The target is a STAS domain-containing protein from Planctomycetota: MAITCEVFGDVLVAHAPEEVVDDTMSPFTNELSNMAERGQKRIVLQLDQSDTFDSAGLTTLLDFQDSLLELGGHLKLSGLTEVGETIFSMTRLDECFDICESVIDAVQSCQSQ

The starting antibody Fv, with each chain numbered sequentially: VH: EVQLVESGGGLVQPGGSLRLSCAASGFRSKFRNRHWVRQAPGKGLEWVASIGGRGSSTSYADSVKGRFTISADTSKNTAYLQMNSLRAEDTAVYYCAREDIGEEFFPDALEYWGQGTLVTVSS VL: DIQMTQSPSSLSASVGDRVTITCRASQSIDDLLAWYQQKPGKAPKLLIYSADILASGVPSRFSGSRSGTDFTLTISSLQPEDFATYYCQQFLGEPYTFGQGTKVEIK

A model of the two together, with the target as the first chain:
Amino acid sequence: MAITCEVFGDVLVAHAPEEVVDDTMSPFTNELSNMAERGQKRIVLQLDQSDTFDSAGLTTLLDFQDSLLELGGHLKLSGLTEVGETIFSMTRLDECFDICESVIDAVQSCQSQ
Amino acid sequence: EVQLVESGGGLVQPGGSLRLSCAASGFRSKFRNRHWVRQAPGKGLEWVASIGGRGSSTSYADSVKGRFTISADTSKNTAYLQMNSLRAEDTAVYYCAREDIGEEFFPDALEYWGQGTLVTVSS
Amino acid sequence: DIQMTQSPSSLSASVGDRVTITCRASQSIDDLLAWYQQKPGKAPKLLIYSADILASGVPSRFSGSRSGTDFTLTISSLQPEDFATYYCQQFLGEPYTFGQGTKVEIK
Repeated sequence: MAITCEVFGDVLVAHAPEEVVDDTMSPFTNELSNMAERGQKRIVLQLDQSDTFDSAGLTTLLDFQDSLLELGGHLKLSGLTEVGETIFSMTRLDECFDICESVIDAVQSCQSQ
Repeated sequence: EVQLVESGGGLVQPGGSLRLSCAASGFRSKFRNRHWVRQAPGKGLEWVASIGGRGSSTSYADSVKGRFTISADTSKNTAYLQMNSLRAEDTAVYYCAREDIGEEFFPDALEYWGQGTLVTVSS
Repeated sequence: DIQMTQSPSSLSASVGDRVTITCRASQSIDDLLAWYQQKPGKAPKLLIYSADILASGVPSRFSGSRSGTDFTLTISSLQPEDFATYYCQQFLGEPYTFGQGTKVEIK
């Protein structure tokens, strides 16, 4: 699976799949985990193309945040659509992730830390 | 396999302090919201406090605001309740509880509970 | 704060009886209501969330329903292990208030 990403200093910005479900998120987070083990531990995930969510995909994302924390890294989310905002609010996952309004804010907050 | 274990309860004088701990193990994620719920002897359940899965968003019942502080150490998968200025009416079994992820949806409920720890505040 | 008024406070019933417990919210909470069972000396156990969805492993004799701000827990045929205290809880928002409880006792 090809992952679209950009690097801003030591911050990796990765673009999440259109579907945040088990079949897409498992290979996606495996690739990000490989990058994190090689030193890319400050990750901003753009969800601006993500419009389909299930509990398995969201659980995989939570598991990835756990793994990143254990490596001394950080995960930030940005670009939630109206659908994404509704799902995260209804599931109270907006209290479980560091969600930024824009990718620029997310990158800046990683760099100031 | 999943487990929540409270500790730190005991006997304390009015005006005293205690710190409760809730250690979690066996859960898939460290990042789900956690709650403290108490039950005075022979009484019903009372929600006390909650903390967001990231450890930054906190909320409290009016009866404990300003006296109790909920916190979390996500790396240790442990939540805490710092209880200051304790009063006789704070005497209760204190449960920690956690939201979790259902198979198809995220339940709007406290799915997992610990065994409770007794706090006795007596003059 | 949202008040949860639970009734009755206690009831006596025999094995095999149909048992109904009600909980009324002081304002709309949509379907964001949970039911718990608690046995003496034990932590509460989740029975129902979202007013009418059974939690994993809960027997089908338990059911929940909603009419406006009135919520009902029904046990269609009471079993010996169902003698316990039952609580409702609203999950719309903080403070996540509980009802006062309903004790179900052996007749």

All structures and binding effects are model predictions, and experiments might show something different.

The first step is heavy-chain F31R, replacing a CDR-H1 ring that rests against Q65, D66 and L69 on a target helix. The swap is predicted to impair binding severely, and the starting design remains the incumbent. No reliable pose emerges, but a flexible, charged side chain is probably a poor substitute for a ring beside target L69.

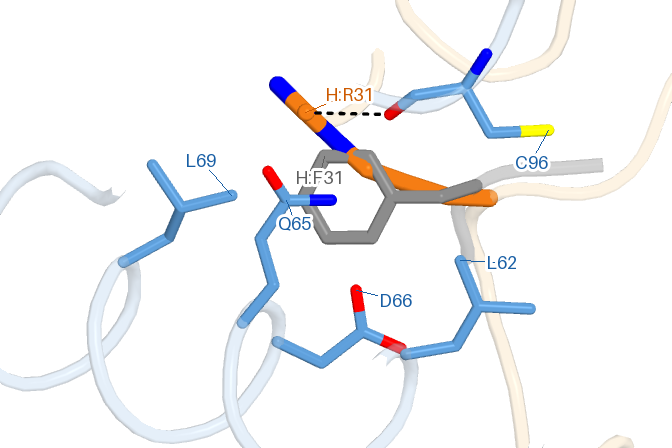
Heavy-chain F31R, with the old side chain gray, the new one orange, and target L62, Q65, D66, L69 and C96 blue. Dashes in these pictures mark polar contacts in a single prediction; the discussion ignores those that don't recur across predictions.

Heavy-chain G55S alters a CDR-H2 glycine with no persistent target contact. It is predicted to destabilize the complex greatly and is dropped. The variant cannot be placed with confidence, and the contacts do not explain the loss. In this sequence context, the loop may need glycine's backbone freedom.

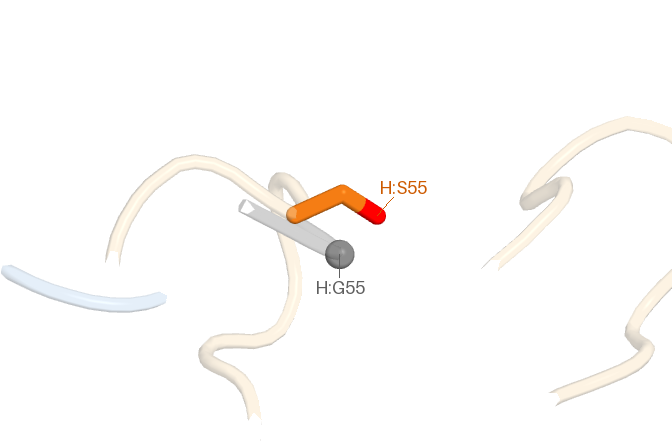
Heavy-chain G55S, with no target residue near enough to show.

Heavy-chain F31Y adds a hydroxyl to the ring lying against target Q65, D66 and L69. This is predicted to be very harmful, so phenylalanine stays. The binding geometry is uncertain, though the site may lack room or a hydrogen-bond partner for the hydroxyl.

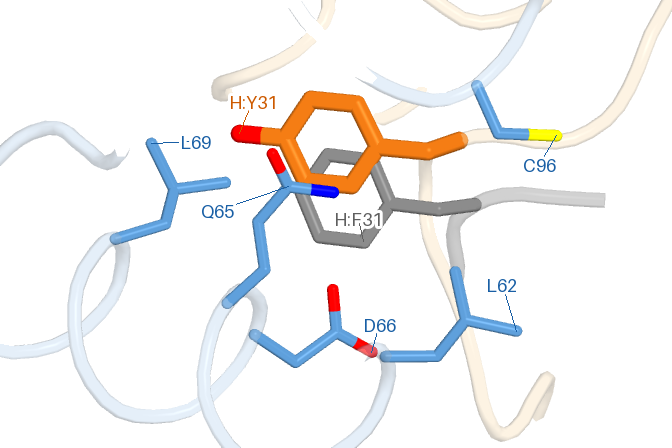
Heavy-chain F31Y beside target Q65, D66 and L69.

The next step combines heavy-chain F31L/G52N/R54K with light-chain F91R. In the heavy chain, F31 covers the target helix, G52 grazes target E95, and R54 lies along target C96, F97 and D98 while bonding backbone to backbone with E95. Light-chain F91 rests against target R92. The combination is predicted to impair binding severely and is discarded. It yields no dependable pose. An arginine facing target R92 could be repelled, but no single swap can be blamed.

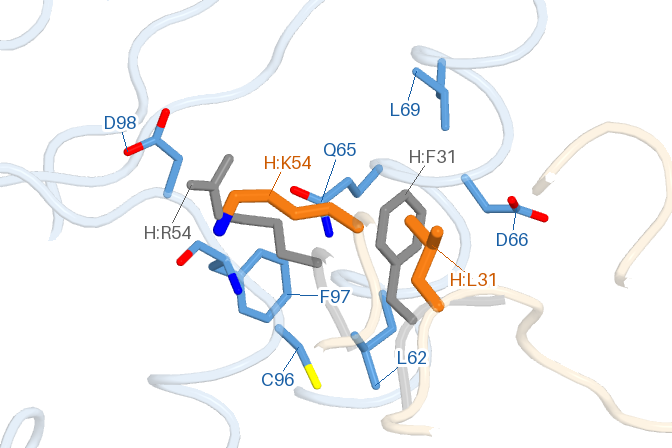
Heavy-chain F31L/R54K with target Q65, D66, L69, C96, F97 and D98.

In CDR-H3, heavy-chain F105M replaces a ring that only brushes target S55. The swap is predicted to be harmful, and the incumbent stands. The new pose is unresolved, and so marginal a contact explains little; the ring may instead help shape the loop.

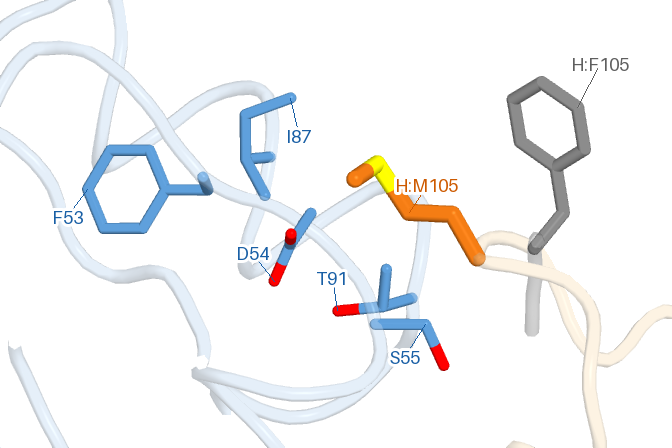
Heavy-chain F105M near target F53, D54, S55, I87 and T91.

Heavy-chain F31M/G52S/I101N/E104S spans all three heavy-chain binding loops. F31 sits against target Q65, D66 and L69, and I101 against target T59 and L62, while G52 and E104 skim target E95 and S55, respectively. Together the swaps are predicted to destabilize the complex greatly, and none is kept. No trustworthy pose results. Disturbing two hydrophobic contacts is a plausible cause, although the effects cannot be separated.

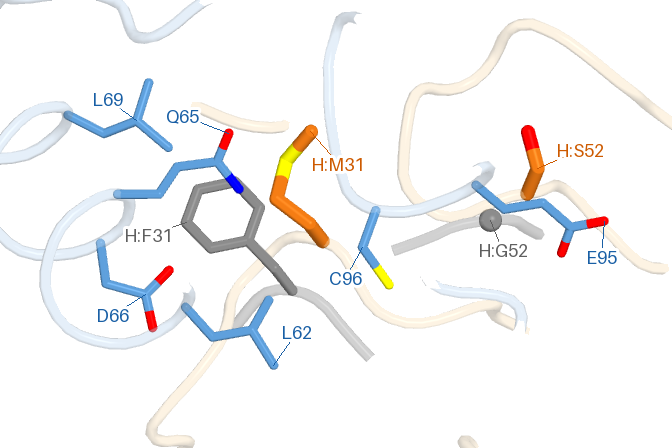
Heavy-chain F31M/G52S with target Q65, D66, L69 and E95.

Heavy-chain F106Y modifies a CDR-H3 ring nestled among target S55, L58, T91 and L93. It is predicted to impair binding and is set aside. The tyrosine cannot be positioned reliably, but burying a hydroxyl near two leucines would probably cost more in lost hydration than it returns.

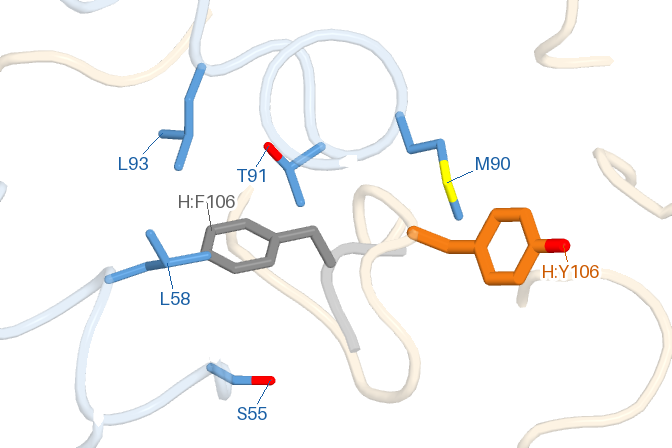
Heavy-chain F106Y among target S55, L58, M90, T91 and L93.

Next door, heavy-chain P107Y replaces a proline whose backbone hydrogen-bonds to target R92. The change is predicted to destabilize the complex, leaving the incumbent in place. The new contacts are uncertain. Proline's rigidity may hold the backbone in position for that bond.

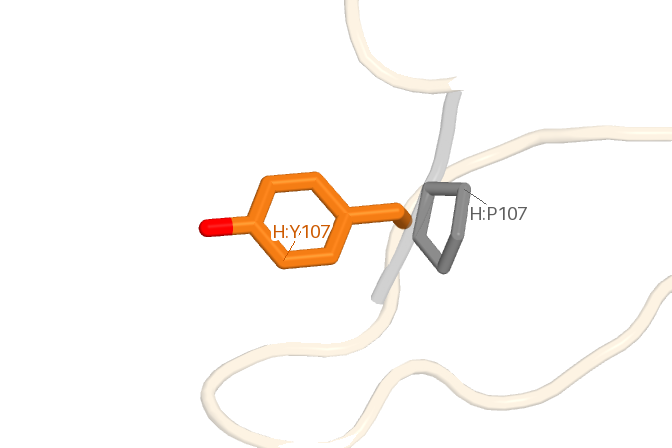
Heavy-chain P107Y, with no target residue within drawing range.

Heavy-chain R54G removes the side chain lying along target C96, F97 and D98, at a position whose backbone bonds to that of target E95. The swap is predicted to improve binding greatly, and this variant becomes the incumbent. Glycine gives up the packing but keeps the backbone bond. Elsewhere, heavy-chain S29 gains a hydrogen bond to target D66, while heavy-chain K30 stops packing against that residue. The backbone bond seems to matter more than the side chain, and glycine may let CDR-H2 form it with less strain.

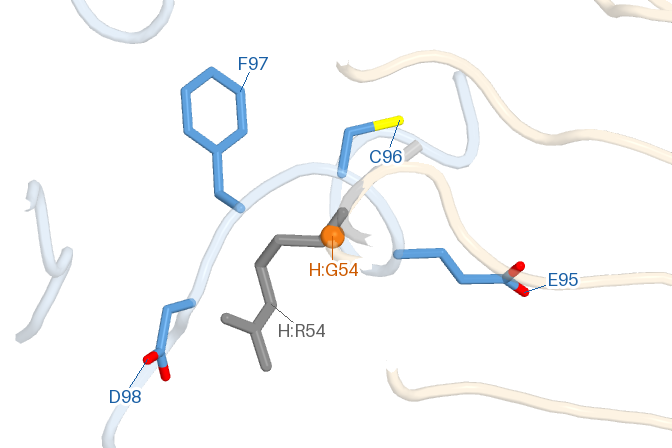
Heavy-chain R54G beside target E95, C96, F97 and D98.

On this background, heavy-chain N33A removes an amide that hydrogen-bonds to target E95. It is predicted to be very harmful, so asparagine is retained. No reliable pose is found. The loss could reflect the missing bond or a role for the amide in organizing the neighboring loops.

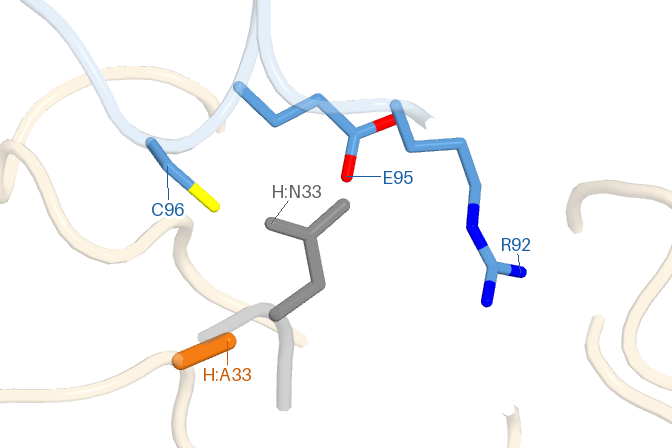
Heavy-chain N33A near target R92, E95 and C96.

Heavy-chain S57G/E99W/D108E/A109V follows. S57 touches target E95, E99 and D108 both form salt bridges with target R92, E99 also packs against it, and A109 has no lasting contact. The set is predicted to impair binding severely and is rejected. The pose is undetermined. Disruption of the acidic pair around target R92 is a reasonable suspect, though this step does not isolate it.

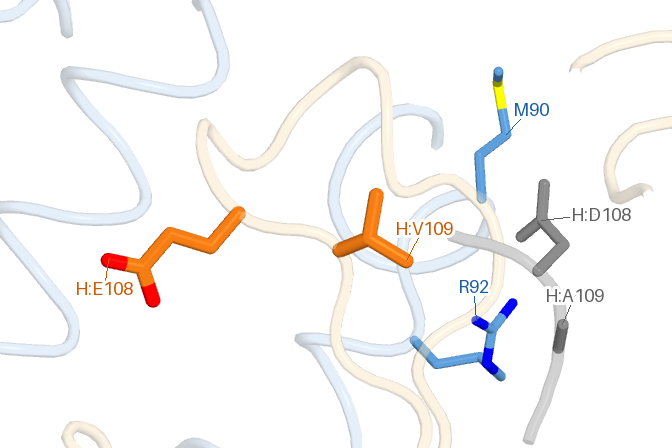
Heavy-chain D108E/A109V, overlaid on the incumbent's pose, with target M90 and R92.

Another step joins heavy-chain R32G/G55S/E103D to light-chain E94K. In the incumbent, heavy-chain R32 only grazes target L62, L93 and C96, heavy-chain G55 and E103 make no stable contact, and light-chain E94 sits near the like-charged target E95. The swaps are predicted to stabilize the complex, and all pass into the new incumbent.

Light-chain K94 now forms a salt bridge with target E95, while heavy-chain S55 packs against E95 and bonds backbone to backbone with target E95 and F97. Heavy-chain G32 brushes target C96, and heavy-chain D103 brushes target S55 and T59. Heavy-chain K30 gains packing against target L69, and the light-chain F91 backbone gains a hydrogen bond to target R92. Heavy-chain N33 loses its bond to target E95, and heavy-chain S57 its packing there. Charge reversal and extended backbone pairing are both plausible contributors, but neither is tested separately. G55S alone is predicted to be very harmful in the starting design, so its effect apparently depends on context, perhaps on the adjacent heavy-chain G54.

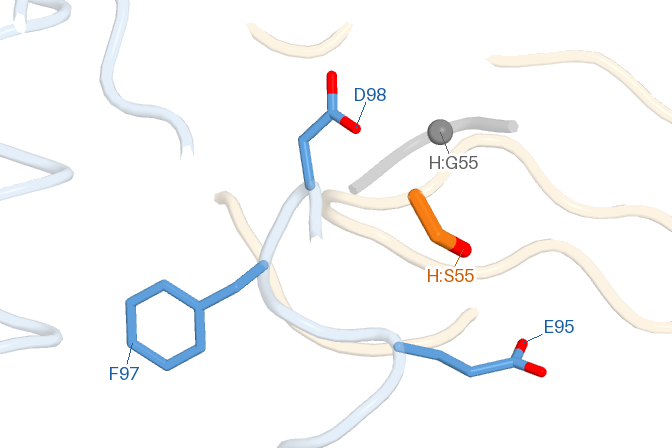
Heavy-chain G55S with target E95, F97 and D98, the previous binder overlaid on the new pose.

Heavy-chain S29P changes a CDR-H1 serine that touches target L62 and hydrogen-bonds to target D66. Predicted to destabilize the complex greatly, it is not adopted. The variant has no dependable pose. Proline lacks both the hydroxyl and the backbone amide hydrogen, so it probably forfeits the bond and may distort the loop.

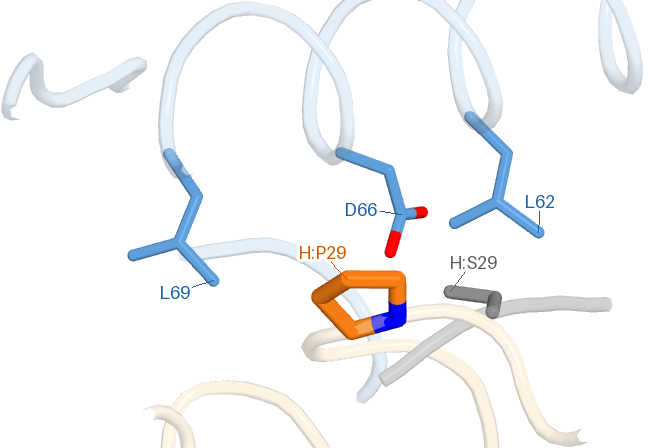
Heavy-chain S29P, overlaid on the incumbent's pose, with target L62, D66 and L69.

Heavy-chain G53L/S55H/E99Y is paired with light-chain K94Y. Heavy-chain G53 and S55 bond to the target backbone at E95, with S55 also reaching F97; heavy-chain E99 by now only skims target R92; and light-chain K94 forms the salt bridge with target E95. This step is predicted to be very harmful, and the incumbent holds. No convincing pose is obtained. Bulkier side chains may obstruct the backbone pairing, and tyrosine cannot replace lysine's charge, but their shares of the loss are unknown.

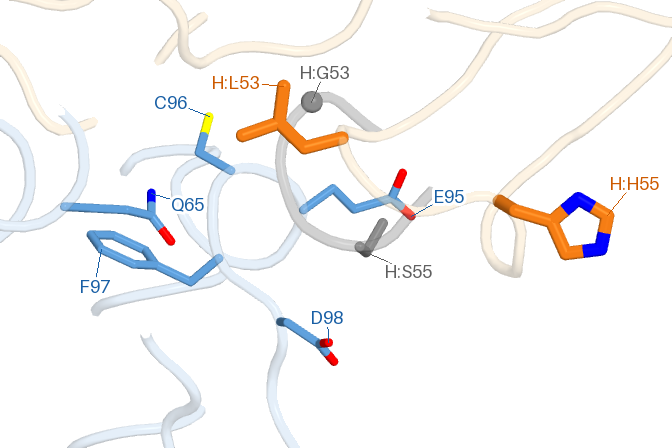
Heavy-chain G53L/S55H, overlaid on the incumbent's pose, with target Q65, E95, C96, F97 and D98.

The best design overall carries heavy-chain R32G/R54G/G55S/E103D and light-chain E94K, which together are predicted to improve binding greatly over the start. Its interface is modelled with confidence, and its sequence is: VH: EVQLVESGGGLVQPGGSLRLSCAASGFRSKFGNRHWVRQAPGKGLEWVASIGGGSSSTSYADSVKGRFTISADTSKNTAYLQMNSLRAEDTAVYYCAREDIGDEFFPDALEYWGQGTLVTVSS VL: DIQMTQSPSSLSASVGDRVTITCRASQSIDDLLAWYQQKPGKAPKLLIYSADILASGVPSRFSGSRSGTDFTLTISSLQPEDFATYYCQQFLGKPYTFGQGTKVEIK

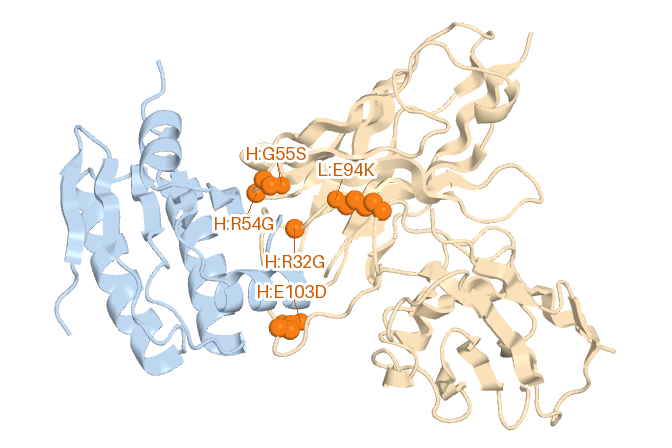
The final complex, with the target pale blue, the binder pale orange and side chains that differ from the start as orange spheres.

Against this target, the predictions favor small residues at heavy-chain positions 53 to 55, where CDR-H2 pairs with the target backbone at E95 and F97. Glycine at 54 has the clearest support, while serine at 55 is favored only alongside other swaps. They also favor complementary charges, with light-chain K94 facing target E95, heavy-chain D108 facing target R92, and the untested heavy-chain R28 facing target D63. The target helices are best met by nonpolar heavy-chain side chains, with F31 against target Q65, D66 and L69, I101 against target L62, and F106 against target T91, supported by a hydrogen bond from heavy-chain S29 to target D66.

The predictions argue against tyrosine at heavy-chain 31 or 106, arginine at 31 and proline at 29, and less directly against added bulk in CDR-H2 or an acid beside target E95. They also favor keeping heavy-chain N33, F105 and P107, which are not among the main final contacts but may hold the loops in shape.